# Mutating a minibinder against DinB

The target is the damage-inducible protein DinB from Pseudomonadota, and the starting design is a helical minibinder of 71 residues.

Target sequence: MNNETLQSLFHYKRWADDELLAALATLDAAQYGEAHHTALRIFNHIHVVDAIFKANLLGERHGFTATNTTETPTLAALHGAVTALDNWLVEYVTTLSPQACNTQIRFQFTDGDQGQMSRAEMLLHLVTHGGYHRGAIGRILVQCGITPPRDTLTTFLHRSEPERRGDAALADDKARP

Starting design: NEDDLSESFRFFLMAMSFIDKMMKEGKAGMSKDEFRKEFLESFKEKTGNDPEKLKLAMEELEYALSLLFDY

A model of the two together, with the target as the first chain:
Amino acid sequence: MNNETLQSLFHYKRWADDELLAALATLDAAQYGEAHHTALRIFNHIHVVDAIFKANLLGERHGFTATNTTETPTLAALHGAVTALDNWLVEYVTTLSPQACNTQIRFQFTDGDQGQMSRAEMLLHLVTHGGYHRGAIGRILVQCGITPPRDTLTTFLHRSEPERRGDAALADDKARP
Amino acid sequence: NEDDLSESFRFFLMAMSFIDKMMKEGKAGMSKDEFRKEFLESFKEKTGNDPEKLKLAMEELEYALSLLFDY
Repeated sequence: MNNETLQSLFHYKRWADDELLAALATLDAAQYGEAHHTALRIFNHIHVVDAIFKANLLGERHGFTATNTTETPTLAALHGAVTALDNWLVEYVTTLSPQACNTQIRFQFTDGDQGQMSRAEMLLHLVTHGGYHRGAIGRILVQCGITPPRDTLTTFLHRSEPERRGDAALADDKARP
Repeated sequence: NEDDLSESFRFFLMAMSFIDKMMKEGKAGMSKDEFRKEFLESFKEKTGNDPEKLKLAMEELEYALSLLFDY
């Protein structure tokens, strides 16, 4: 996987994370308290795994003993923490050489099992793992009457770069500001 | 409101609440079998021992655990 593709994937992840957390903010926690809390717990799991992998990518220790925490953050606190980590990940991938992307990293899972992955594989895991769990949160939103964001890489790319649609579509695109 | 939700979704939310309770009580060190046994015992009365509802509830527990803890 090349660096430009990793950069595009992490711009997508940041956008998708922000869109979903904003949608979750519209869910009435008084009316749908258990569903709201459940969505927070799943998103917190996404964030904890991202934080664990950040530490493993850097060869640093982390304090997590599991892939979720006992405490549940507020939505505002979680959104802020997710945004900060997504910003760091976007910057991190812009600094990686092709050689660094292929470097194998040994790490330990929170249950004590040993793991080894390339940097590129670890980063791809964060994108795919996040997408899997965001889908489950999107399903919770549907059950509560909220239309979830359209969370796909194709949507992100064609909204951020509408010129990709070609010359026939560009006649309509050129009419837009 | 949550009372109007599908039965499977309500069981899913109950499984999530149960997992939270266990974590807050410091019981994360239980074996998976003991954890499942406690959930089943806690949930039997709520389902009236209906075997189909018990099966659905256990499936929702496994899904909830995967969503909260799988890498």

The binder's first helix lays Phe9, Phe12, Leu13 and Met16 across a patch formed by the target's Glu34, Ala35, Thr38, Ile42, Ile140 and Gln143. Further along, its Asp20 meets the target's His37 and Arg41. The binder's third helix and tail, Leu67 through Tyr71, reach toward the target's His45, His129 and His133, while Glu2 and Ser6 make hydrogen bonds at the other end of the chain.

All structures and changes in binding described here are computed, and none is measured. Each mutant carries one mutation, always in the binder, and is compared with the best design so far.

## The nonpolar face of the first helix

Leu13Ile is predicted to bind worse than the starting design. Both side chains lie against the target's Glu34, Ala35 and Thr38, so the contacts do not explain the loss. Isoleucine branches closer to the backbone, which may suit this helical position less well.

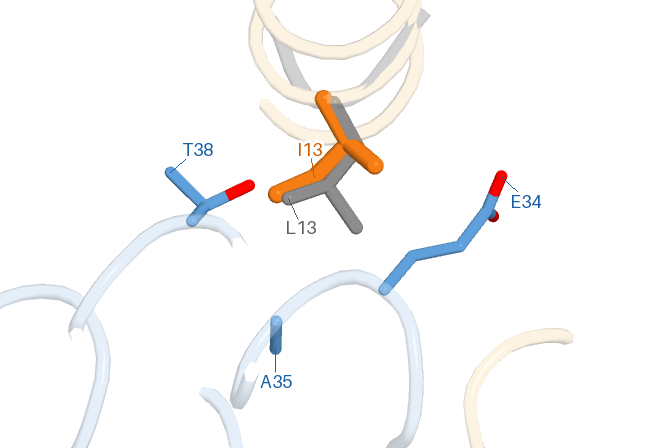
Leu13Ile beside the target's Glu34, Ala35 and Thr38, with the old side chain in gray, the new one in orange and target residues in blue. Each close-up shows one of several predicted models, with close polar atoms joined by dashes; a bond that most other predictions lack is treated as absent in the text.

Phe9Ile also comes out behind in the prediction. The phenyl ring spans the target's Ala35, Ile140 and Gln143, whereas isoleucine keeps only Gln143. The smaller side chain probably leaves nonpolar surface uncovered. Far along the chain, the binder's Phe69 also loses its contact with the target's Asn68.

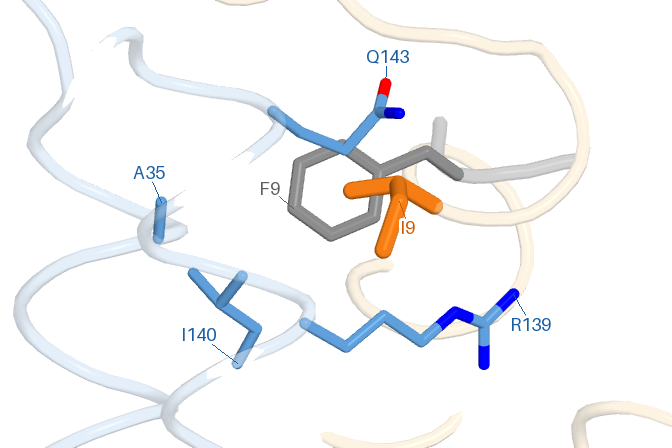
Phe9Ile with the target's Ala35, Arg139, Ile140 and Gln143.

## The tail and the two ends of the first helix's contact face

Tyr71Glu is expected to bind about as well as the starting design. The last residue gives up the target's Phe53 but stays against Thr67 and Phe109, keeps its hydrogen bonds to Thr110 and adds one from its backbone to His125. The binder's Leu67 and Leu68 also trade some contacts. These changes may cancel, and the tyrosine stays.

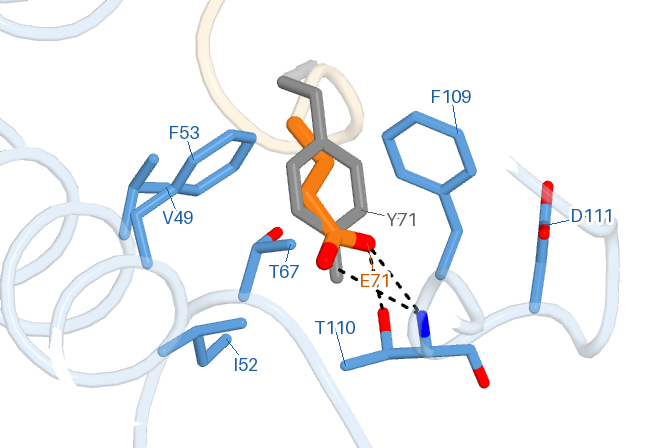
Tyr71Glu among target residues including Phe53, Thr67, Phe109 and Thr110.

Met23Thr leaves the prediction essentially unchanged. Methionine, on the first helix, only brushes the target's Arg41, Asn68, Thr69 and Thr70, while threonine settles against Thr70. Little seems to be at stake at this edge of the interface, and the mutation is not kept.

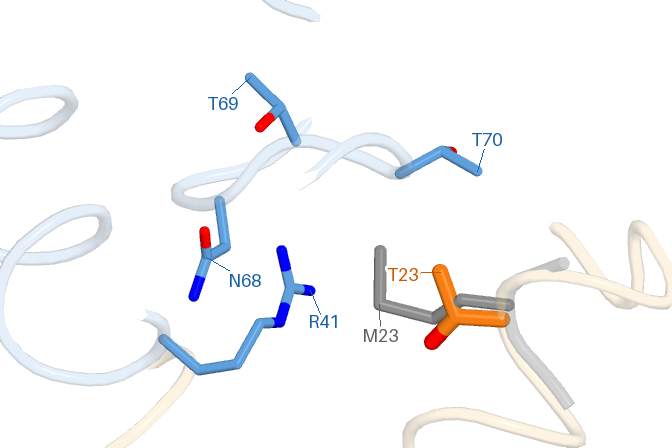
Met23Thr near the target's Arg41, Asn68, Thr69 and Thr70.

Phe69Lys comes out level in the prediction. Phenylalanine rests against the target's Asn68 and bonds through its backbone to Thr67, but lysine finds no lasting partner. The binder's Leu67 and Leu68 leave the target's Ile42, while its Met23 and Leu67 gain contacts elsewhere. The ring appears dispensable, though the design stays as it is.

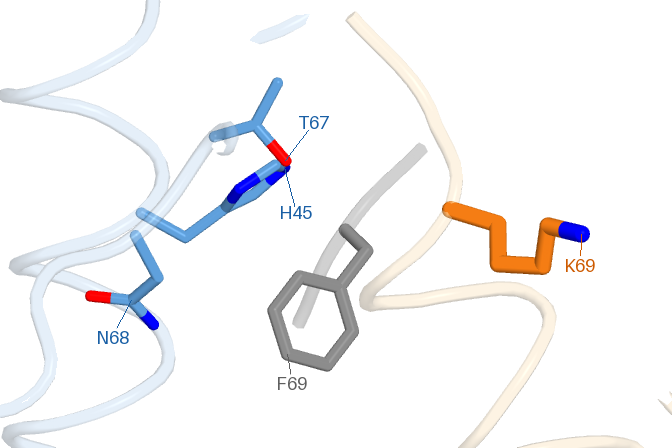
Phe69Lys beside the target's His45, Thr67 and Asn68.

Phe12Trp is expected to be a weaker binder. Tryptophan keeps this first-helix position's contacts with the target's Thr38 and Ile140 and adds Ile42, so the contacts alone do not account for the result. The larger ring may be awkward to accommodate between the helices.

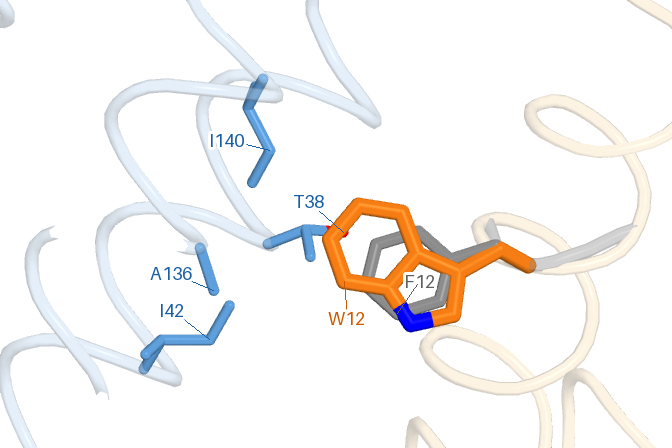
Phe12Trp with the target's Thr38, Ile42, Ala136 and Ile140.

Phe69Met is neither superior nor inferior by the score, and is set aside. Methionine only grazes the target's Thr67, to which the binder's Leu68 and Asp70 now make backbone hydrogen bonds, while Leu67 loses some contacts. As with lysine, the tail seems able to rearrange at little cost.

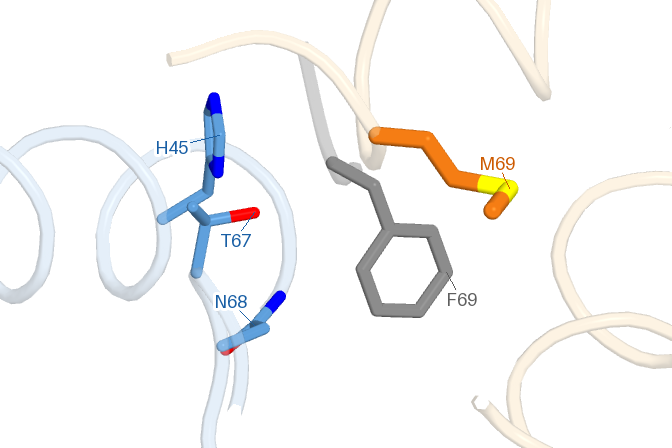
Phe69Met beside the target's His45, Thr67 and Asn68.

Phe12Gln is predicted to bind more weakly. Glutamine loses the target's Thr38 and hardly reaches Ile140, and the binder's Leu67 no longer rests on His133. A polar amide is probably a poor cover for this patch. Taken with tryptophan, it suggests that the site needs a nonpolar group of about phenylalanine's size.

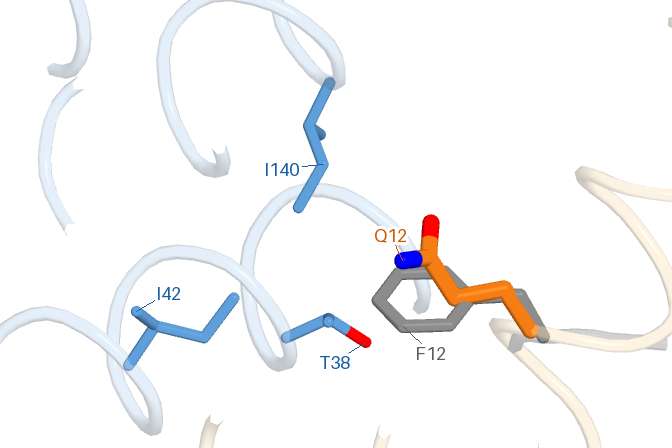
Phe12Gln with the target's Thr38, Ile42 and Ile140.

## Around the target's His37, Arg41 and His45

Asp20Pro is predicted to bind far worse. Aspartate makes a hydrogen bond to the target's His37 and a salt bridge with Arg41. The proline mutant cannot be placed reliably on the target, so its contacts are unknown. Proline removes the charge and lacks the backbone NH that a helix needs, and either could contribute.

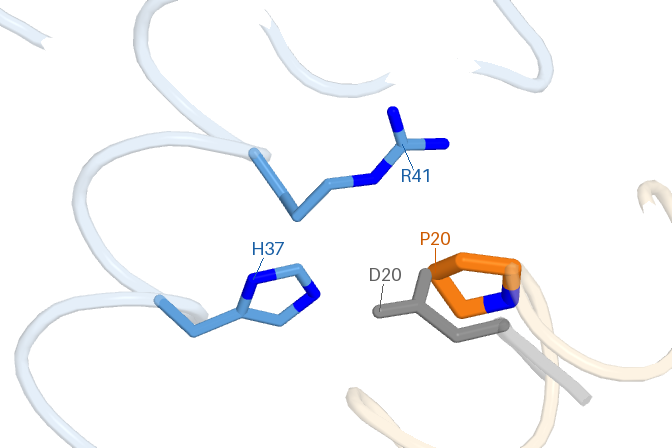
Asp20Pro by the target's His37 and Arg41.

Tyr71Ala makes no real difference to predicted binding and is not adopted. Alanine gives up the tyrosine's contacts with the target's Phe53, Thr67, Phe109 and Thr110, making just a backbone hydrogen bond to His125. Since glutamate is tolerated too, this terminal side chain seems to contribute little despite its many neighbors.

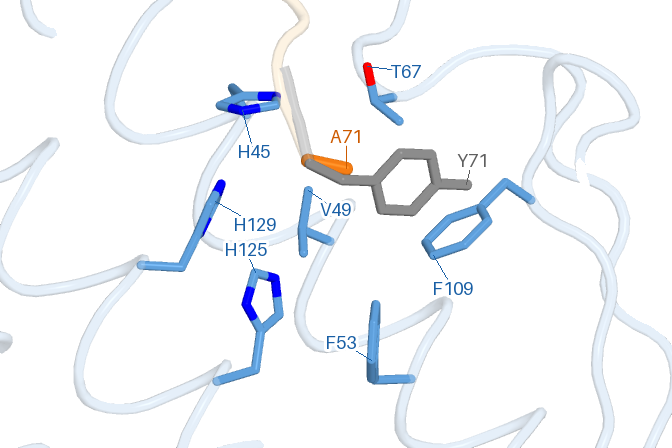
Tyr71Ala among target residues including Phe53, Thr67, Phe109 and His125.

Asp20Glu comes out ahead in the prediction and becomes the best design so far. Glutamate keeps the hydrogen bond to the target's His37, lies against that residue and reaches a new hydrogen bond with Thr72, although the Arg41 salt bridge is absent. The extra methylene plausibly puts the carboxylate in a better place among these polar groups.

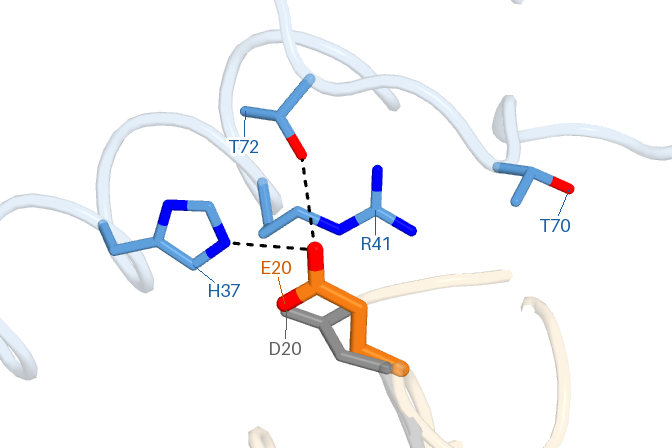
Asp20Glu with the target's His37, Arg41, Thr70 and Thr72.

Leu68Ser, made on the Glu20 design, is expected to be a stronger binder and is carried forward. Leucine, at the end of the third helix, lies against the target's Arg41 and Ile42 and makes backbone hydrogen bonds to His45 and Asn68. Serine only skims His45 and Thr67, and the binder's Leu67 and Phe69 lose contacts too. However, its Glu20 now forms a salt bridge with the target's Arg41, and its Met23 meets Asn68. Removing the leucine may free the arginine to pair with the first helix.

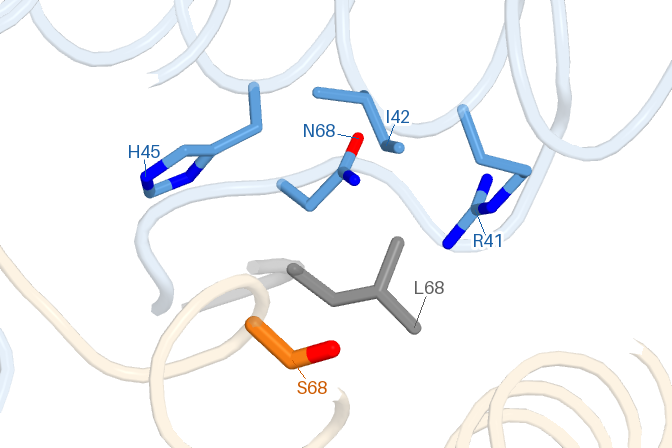
Leu68Ser with the target's Arg41, Ile42, His45 and Asn68.

## The N-terminal loop and the first helix

Glu2Asp is predicted to bind about as tightly as the design with Glu20 and Ser68, which remains the best so far. Glutamate touches the target's Tyr32 and Glu34 and hydrogen bonds to the backbone of Gly33, Glu34 and Ala35. The shorter aspartate only brushes Gln31 and Tyr32. It also no longer sits close to the like charge of Glu34, which may offset the lost bonds.

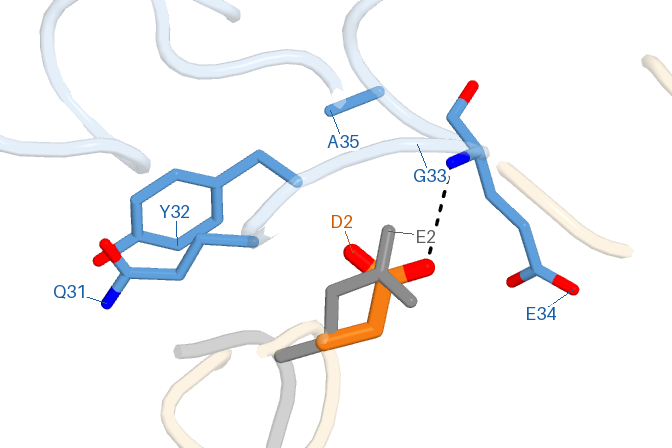
Glu2Asp beside the target's stretch from Gln31 to Ala35.

Glu20Met falls far behind in the prediction. Methionine still lies against the target's Arg41, but makes neither the salt bridge nor the hydrogen bond to His37. Contacts also shift along the helix, with the binder's Phe12 leaving Ile140 and its Met16 leaving Ile42. Length without the carboxylate seems insufficient.

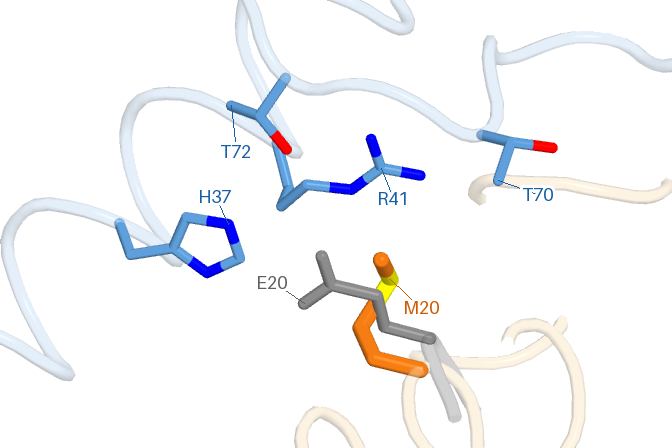
Glu20Met with the target's His37, Arg41, Thr70 and Thr72.

Glu20Leu is likewise expected to be a much weaker binder. Leucine touches the target's Arg41 but loses His37 and the salt bridge, and the binder's Met23 parts from Asn68. The first helix otherwise keeps its contacts, which points to the missing polar interactions as the likely cause with both nonpolar replacements.

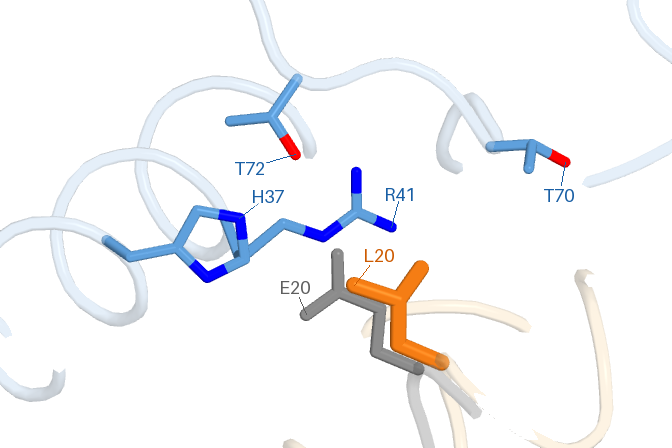
Glu20Leu with the target's His37, Arg41, Thr70 and Thr72.

Leu13Asn is inferior by the score. Asparagine gains a hydrogen bond to the target's Thr38 but gives up leucine's snug contact with Glu34, Ala35 and Thr38. The binder's Phe12 and Met16 shift, and its Glu20 loses the salt bridge. As isoleucine also falls short, the site appears to reward leucine's shape as well as its nonpolar character.

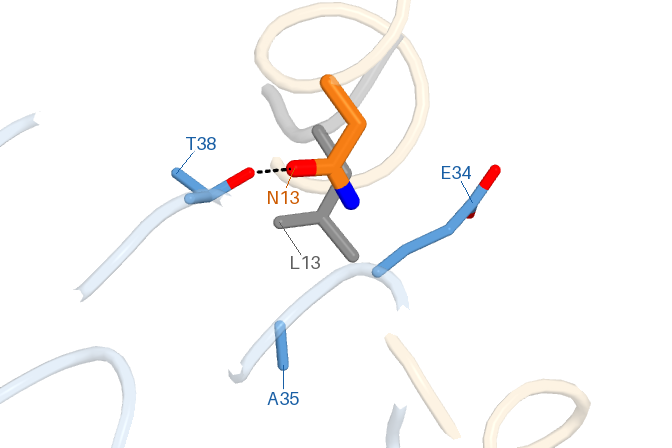
Leu13Asn beside the target's Glu34, Ala35 and Thr38.

Ser6Pro is predicted to bind more tightly and joins Glu20 and Ser68 in the best design so far. Serine, hydrogen bonded to the target's Gln143 at the start, by now makes only glancing contact with it, while proline rests against it. Position 6 lies in the loop just before the first helix, where proline's rigidity may steady the backbone without interrupting a helix.

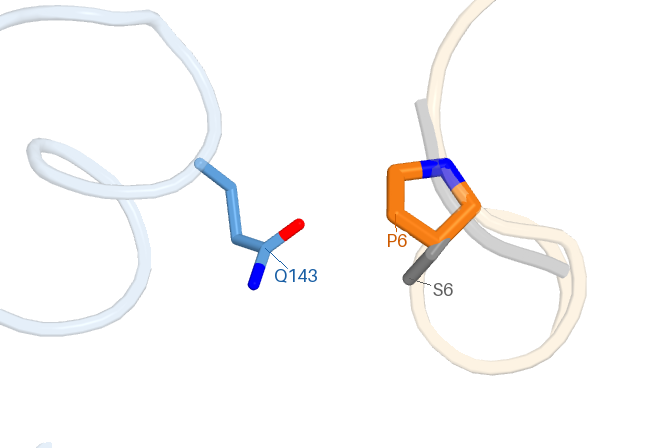
Ser6Pro next to the target's Gln143.

Phe9Ile, now made with Pro6, Glu20 and Ser68 in place, is again predicted to bind worse. Isoleucine loses the target's Ala35 and Ile140 and scarcely reaches Gln143. The binder's Leu5 picks up Gln143 and other contacts shift, apparently without making up for the ring. The same outcome in both backgrounds supports a need for phenylalanine's reach.

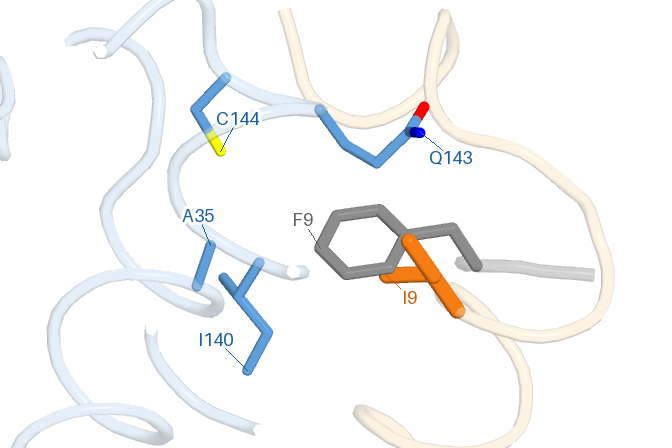
Phe9Ile with the target's Ala35, Ile140, Gln143 and Cys144.

## The whole interface

The best design overall carries Ser6Pro, Asp20Glu and Leu68Ser. It is predicted to bind far better than the starting design, and its interface is modelled with confidence.

Final design: NEDDLPESFRFFLMAMSFIEKMMKEGKAGMSKDEFRKEFLESFKEKTGNDPEKLKLAMEELEYALSLSFDY

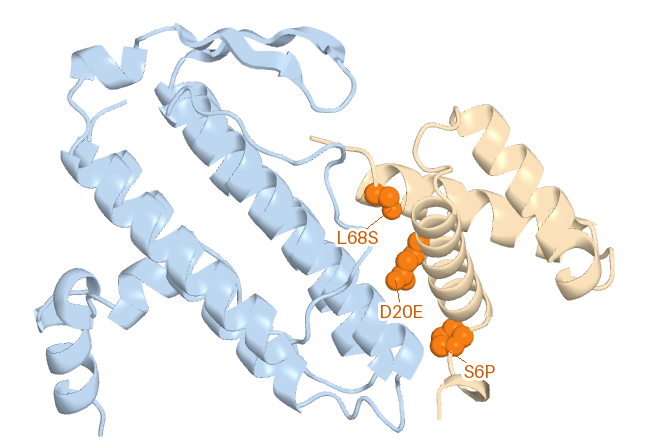
The final complex, with the target in pale blue, the binder in pale orange and the side chains that differ from the start as orange spheres.

The predictions favor an interface carried by the binder's first helix. Phe9, Phe12 and Leu13 cover the target's Ala35, Thr38 and Ile140, and every replacement tried there lowers predicted binding, whether polar, bulkier or branched near the backbone. Position 20 calls for an acidic side chain, preferably glutamate. In the final model it holds the target's His37 by a hydrogen bond and lies against Arg41 without a salt bridge, so that bridge is unlikely to be its whole value.

Away from this core, the predictions favor proline at binder position 6, against the target's Gln143, and a small serine over leucine at 68. Positions 2, 23, 69 and 71 tolerate the changes tried, while Met16, Leu67 and Asp70 contact the target but remain untested. Above all, the predictions argue against proline or a nonpolar side chain at position 20, and against disturbing the fit at 9, 12 and 13.